Interviewer: Which surface of the target does this nanobody cover?

Designer: It lies across a strand and the neighbouring helices and loops of a Ruminiclostridium protein containing a dinitrogenase iron-molybdenum cofactor biosynthesis domain. All structures and binding outcomes here are computed, not measured.

Interviewer: The target sequence is MGQRVAVASSDGVNIDLHFARASSFYIYDINEDGFEYIENRKQRAANKHDEDGFAGTLKLIEDCRSIIVGQIGMGALSFVNKKGFRVFEAPYSVSEVLKKFVEKNILKEG

The starting nanobody is QVQLVESGGGLVQAGGSLRLSCAASGFTFEFQAMYWYRQAPGKEREWVAAISASGDRTEYADSVKGRFTISRDNAKNTVYLQMNSLKPEDTAVYYCYVRVSREYWGQGTQVTVSA

A model of the two together, with the target as the first chain:
């Protein structure tokens, strides 16, 4: 069983974007065997600091259940959680974080 | 099983200090922001402080800003609340909180500040 995950990254190498200003997400499918890159999704970074901006970002990644970001503010975190998304703050290498997700089965925690 | 266990509460005179600890287990601690809340008798639970997963960003309720400091040690899976210049109105049960797949709360630790 796998899950689709959106990774907030400007370059696909480091998880370097704040959720509220994220214009680029790298999409992966993750399961117990590993992870697979799917595509890069981009958006214009307008109106990112309110609930309408947050909702627009979530629409871009609506097929994802989990979001990995470099940073996220408290208001945005509350909004995203209420919409049923799971959020991780992991401002590190994309590949190293995803390897840990597989090794520790992180998406099944909680 | 996700578990949060608070400790360090007690009775202290106004102007005094206490340091609370919250030991976390059952989830990947370094990927999750952590929070402190408190609840005085007969009052609603209120947010006190938040710390980012890496510990590089902190936020505080206006009522505690400048007196309380949240910190974390990701090697020990522990979050702390240093409470200085305590006032009687800080009297409450203090709760550690995290959201993983759902909300998780610790059992709480009582802090009582006497005049």

Numbering is sequential along each chain, with no antibody scheme. Each step mutates the parent, the best nanobody so far.

In CDR1, F31 touches target F88, A90, Y92, V97, K100, F101 and I106, and shares a backbone hydrogen bond with E89. Is F31L a downgrade?

Designer: Yes, a predicted downgrade. Leucine keeps only F88 and I106, and both it and binder A53 lose their bonds to E89. Despite new contacts elsewhere, it probably fits this hydrophobic patch poorly.

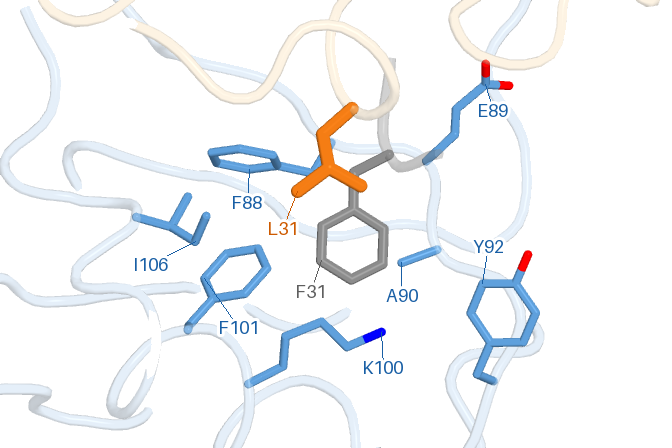
F31L beside target F88, E89 and I106, with the old side chain gray, the new one orange and target residues blue. In every panel, a dashed line is a polar contact in that particular model; the text follows the consensus of the predictions, so the two can differ.

Interviewer: E59 in CDR2 grazes target M74. Is E59L a stronger binder?

Designer: No, it is predicted to be weaker. Leucine does settle against M74, so the contacts don't explain the loss.

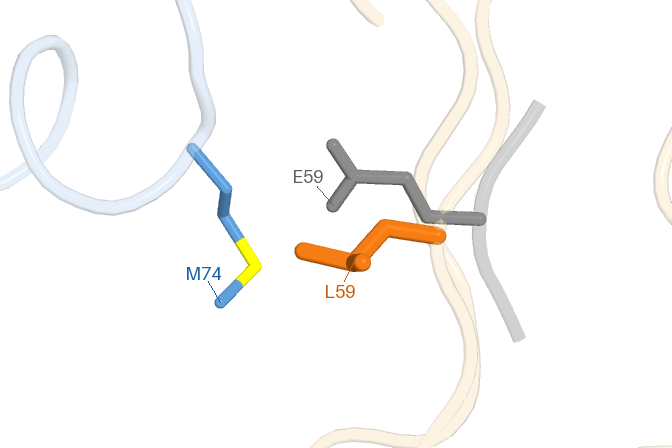
E59L beside target M74.

Interviewer: Y35 in CDR1 rests on target M74. How does Y35F alter recognition?

Designer: Predicted recognition is unchanged, so the parent stays. Phenylalanine touches M74 and L77, and the hydroxyl seems dispensable.

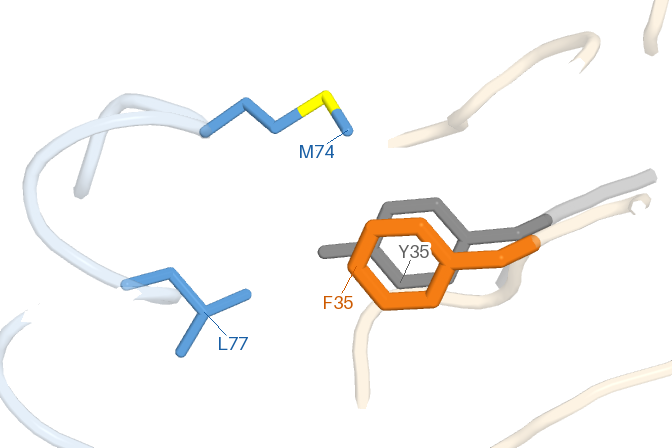
Y35F with target M74 and L77.

Interviewer: S54 in CDR2 just brushes target Y92. Would ordering S54L give me a better binder?

Designer: Yes, a better one is expected, and it becomes the parent. Leucine reaches target P91, whose nonpolar ring probably suits a hydrophobic partner.

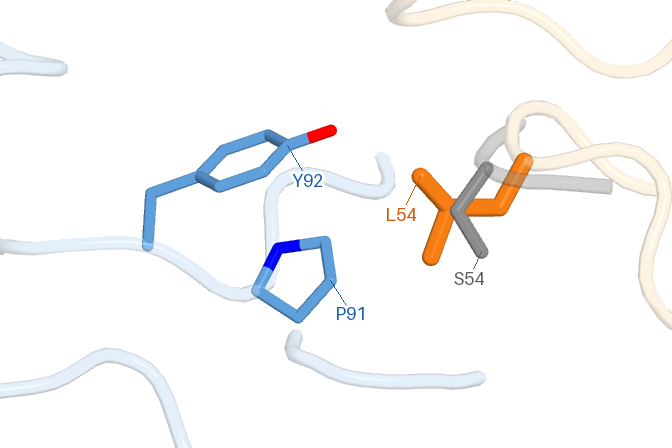
S54L near target P91 and Y92.

Interviewer: In this parent, CDR2's R57 touches target Q71, hydrogen-bonds to the I72 backbone and forms a salt bridge with E89. Does R57Q outperform it?

Designer: No, it is predicted to underperform badly. Glutamine keeps only the I72 bond, binder D56 sits near the like-charged E89, and binder F31 loses its backbone bond. The disturbance around E89 may matter more than the missing arginine itself.

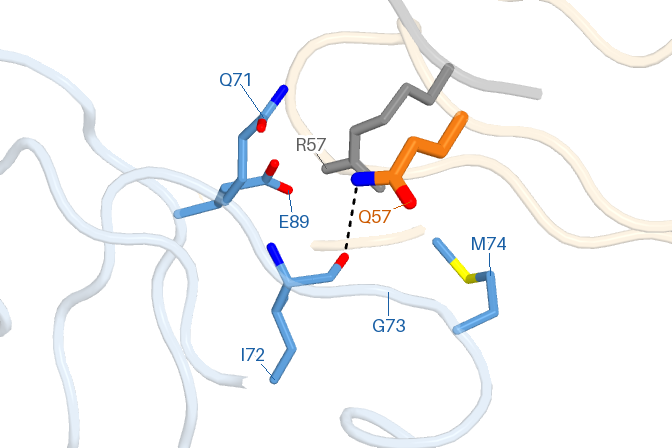
R57Q with target Q71, I72 and E89.

Interviewer: R102 in CDR3 has no lasting contact with the target. Should R102S count as a downgrade?

Designer: Yes, as modelled. Serine only skims target G110, and the contacts offer no clear cause.

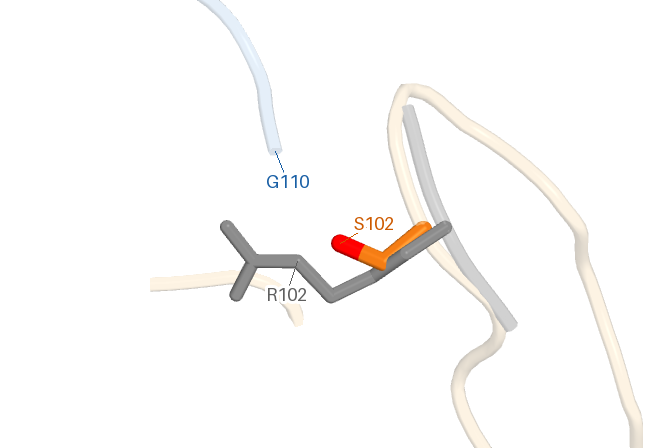
R102S near target G110.

Interviewer: R99 in CDR3 leans on N81 in a target helix. Does R99Y bind more strongly?

Designer: Yes, it is predicted to, and it is carried forward. Tyrosine stays against N81 and bonds to its backbone, while binder Q32 gains a bond to the backbone of target V87. A ring may sit better here than a flexible, charged chain.

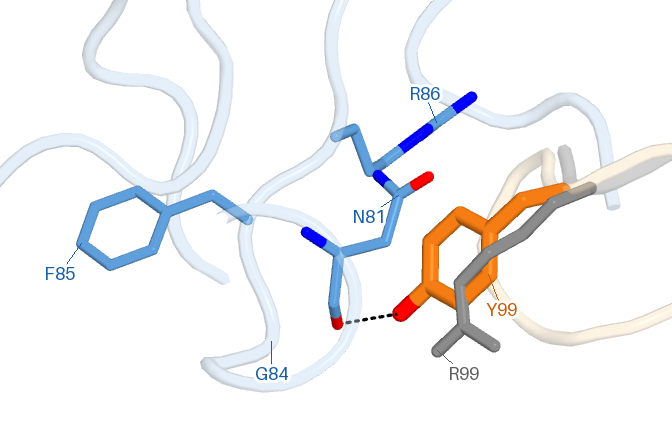
R99Y beside target N81, G84, F85 and R86.

Interviewer: Binder L54 lies against target P91. What does L54A do to recognition?

Designer: Computed recognition worsens, so leucine stays. Alanine makes no stable contact, which supports the idea that reaching P91 helps.

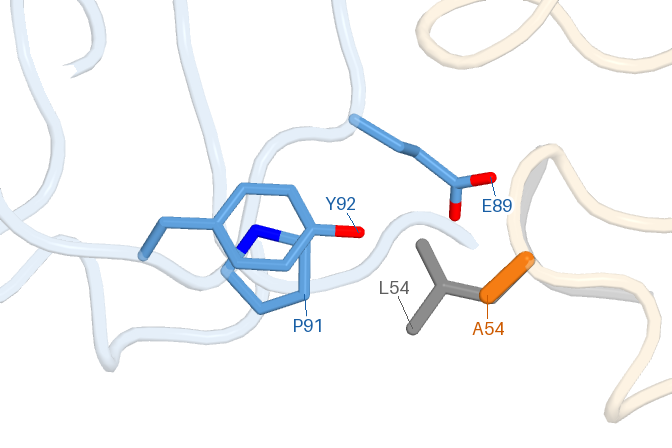
L54A with target E89, P91 and Y92.

Interviewer: Binder F31 still sits among target F88, A90, F101 and their neighbours. Would F31K be a better binder to order?

Designer: No, a far worse one by prediction. The variant can't be placed reliably on the target, so its contacts are unknown. Burying a charge in a hydrophobic patch beside target K100 is probably costly.

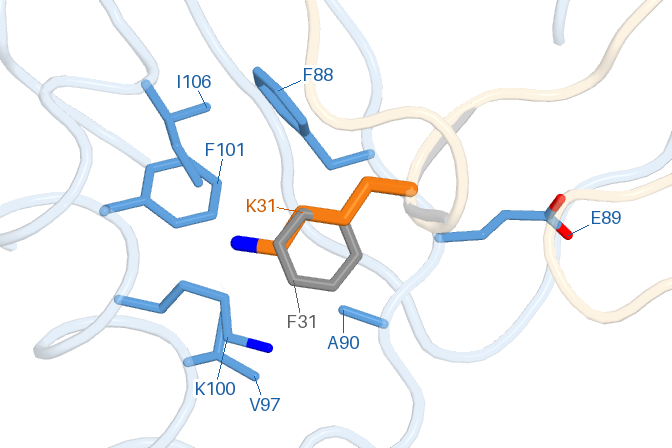
F31K laid onto the parent's pose, with target F88, K100, F101 and I106.

Interviewer: A33 in CDR1 scarcely reaches target M74, L77 and E89. Does A33W outperform the parent?

Designer: Yes, it is predicted to, and it becomes the parent. Tryptophan presses against all three plus I72 and G73, with hydrogen bonds to E89 and the I72 backbone. The large ring likely fills space that alanine leaves empty.

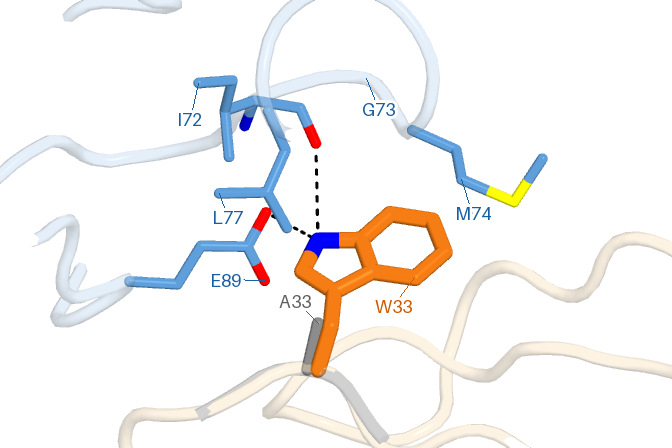
A33W among target I72, G73, M74, L77 and E89.

Interviewer: Binder Y99 touches target N81 and bonds to its backbone. Is Y99H a downgrade?

Designer: No, essentially a lateral move in the predictions, and tyrosine stays. Histidine touches N81 without the bond, suggesting that the ring matters more.

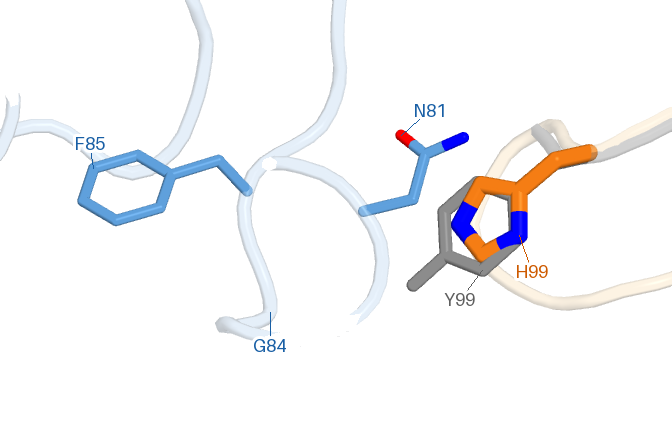
Y99H beside target N81, G84 and F85.

Interviewer: Binder R57 still engages target Q71, I72 and E89. Is R57D a stronger binder?

Designer: No, it is predicted to bind about as well, although aspartate holds no consistent contact. That is surprising after R57Q. Binder F31 keeps its backbone bond this time, and W33 may now secure the region, but the parents differ and the cause is uncertain.

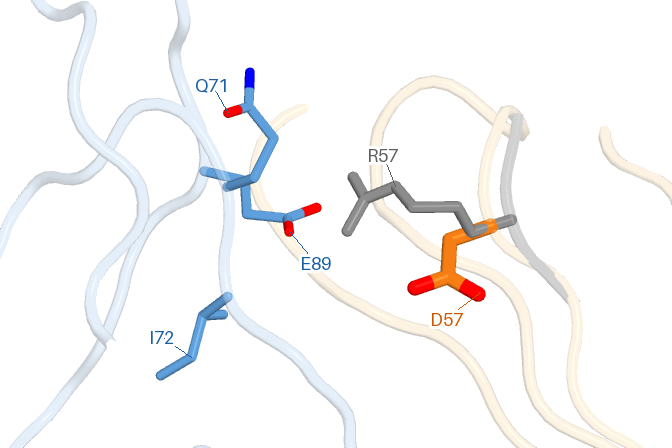
R57D with target Q71, I72 and E89.

Interviewer: Binder F31 retains its hydrophobic patch and its bond to target E89. How does F31M alter recognition?

Designer: Modelled recognition is unchanged. Methionine touches fewer target residues, F88, A90 and F101, but keeps the backbone bond. Its flexible, nonpolar chain may adapt where branched leucine cannot, though this parent also differs from the one used for F31L.

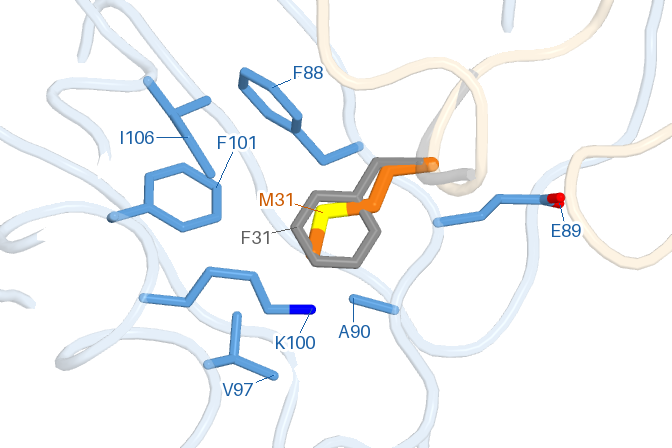
F31M among target F88, E89, A90 and F101.

Interviewer: S101 in CDR3 touches target R86 and G110, bonding to the G110 backbone. Would ordering S101I get me a better binder?

Designer: No, an equivalent one is expected. Isoleucine touches both residues without the hydrogen bond, so that bond appears optional.

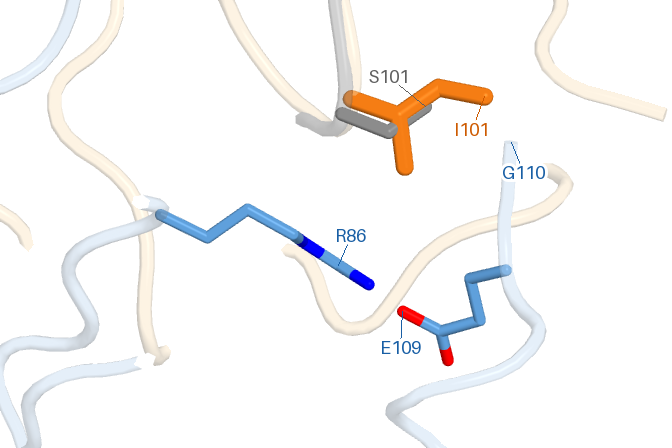
S101I near target R86, E109 and G110.

Interviewer: F27 in CDR1 rests against target E109. Does F27Y outperform the parent?

Designer: No, they are predicted to perform alike. Tyrosine keeps that contact, and its hydroxyl apparently adds little.

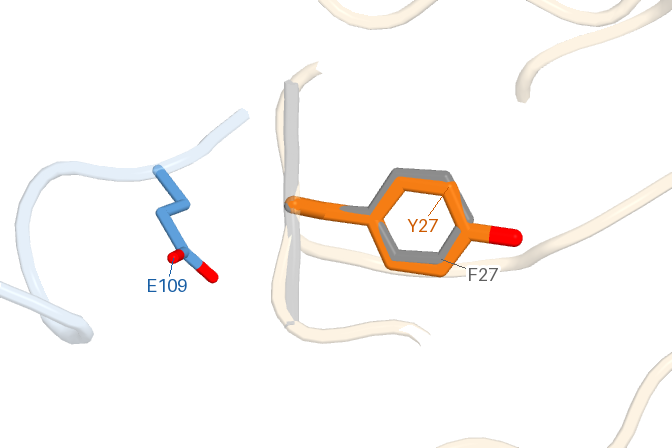
F27Y beside target E109.

Interviewer: Starting from that same contact with E109, is F27W a downgrade?

Designer: No, a computed lateral move. Tryptophan shifts to target F88, F101, K104 and I106 and bonds to the K108 backbone, while binder T28 loses I106 and its bonds to E109. The gains and losses plausibly cancel.

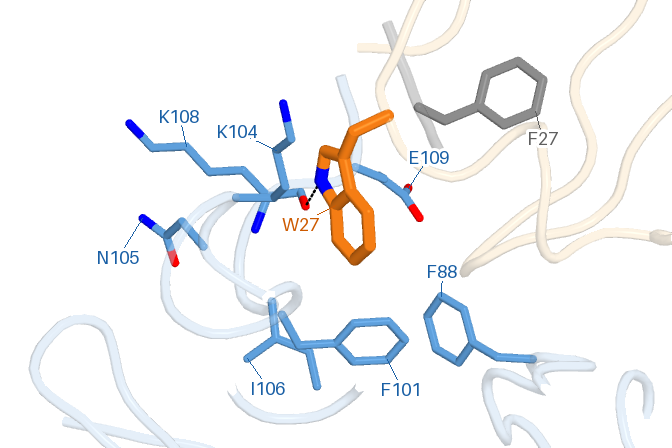
F27W with target F88, F101, K104, I106, K108 and E109.

Interviewer: Binder Y35 still touches target M74. Is Y35F stronger in the current parent?

Designer: No, predicted binding is again about the same. Phenylalanine adds target L77 as before, and either ring seems adequate.

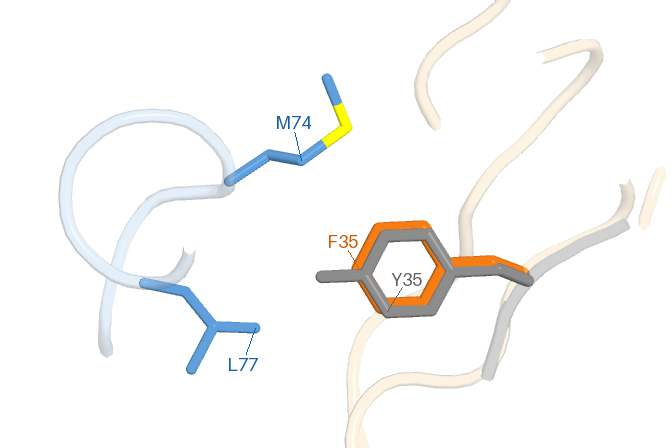
Y35F beside target M74 and L77.

Interviewer: A53 in CDR2 sits against target E89 and bonds to it through its own backbone. How does A53L affect recognition?

Designer: Predicted recognition worsens sharply. Leucine still touches E89 but loses the bond. Binder F31 also loses its bond to E89 and its contacts with F88 and Y92. The extra bulk probably pushes the nanobody off the strand, despite a new salt bridge from binder E30 to target K104.

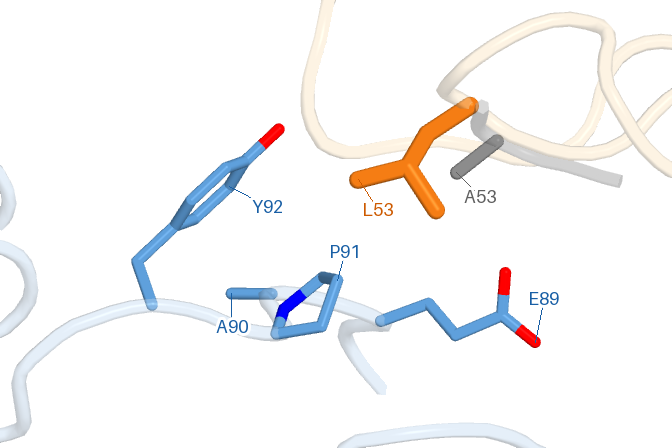
A53L near target E89, A90, P91 and Y92.

Interviewer: Binder S101 still meets target R86 and G110. Would S101R be a better binder to order?

Designer: No, an equivalent one by prediction. Arginine adds contact with target K108 and bonds to the L107 and E109 backbones, but its closeness to the positive R86 may offset that.

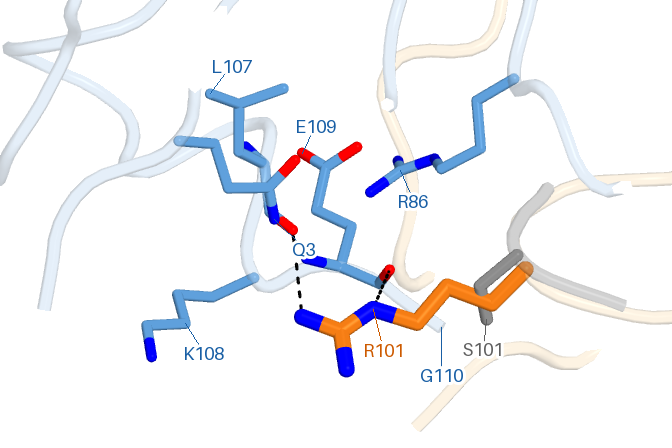
S101R with target R86, L107, K108, E109 and G110.

Interviewer: Which design is best overall?

Designer: The one carrying A33W, S54L and R99Y. It has a confidently modelled interface and is predicted to bind far better than the start. Its sequence is QVQLVESGGGLVQAGGSLRLSCAASGFTFEFQWMYWYRQAPGKEREWVAAISALGDRTEYADSVKGRFTISRDNAKNTVYLQMNSLKPEDTAVYYCYVYVSREYWGQGTQVTVSA

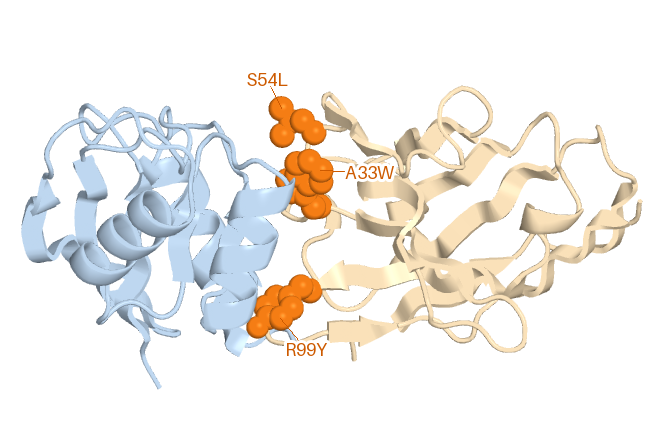
The final complex, with the target pale blue, the binder pale orange and the A33W, S54L and R99Y side chains as orange spheres.

Interviewer: What does this target want from a binder?

Designer: The predictions favor a close fit along the target strand at E89, with backbone hydrogen bonds from binder positions 31 and 53. Position 31 suits phenylalanine or methionine against target F88, A90 and F101, and position 53 appears to need a small residue such as alanine. Around that core, they favor tryptophan at 33 against target M74 and L77, leucine at 54 to reach P91, and a ring at 99 against N81. Binder positions 27 and 35 accept other aromatics, and 101 tolerates quite different side chains, all without gain.

They argue against lysine or leucine at 31, bulk at 53 and trimming 54. Position 57 calls for caution, since its effect may depend on the parent, and E59L and R102S both fare worse for unclear reasons. Extra contacts alone don't ensure better predicted binding, whereas every variant that loses the backbone bond between position 31 and target E89 falls behind its parent.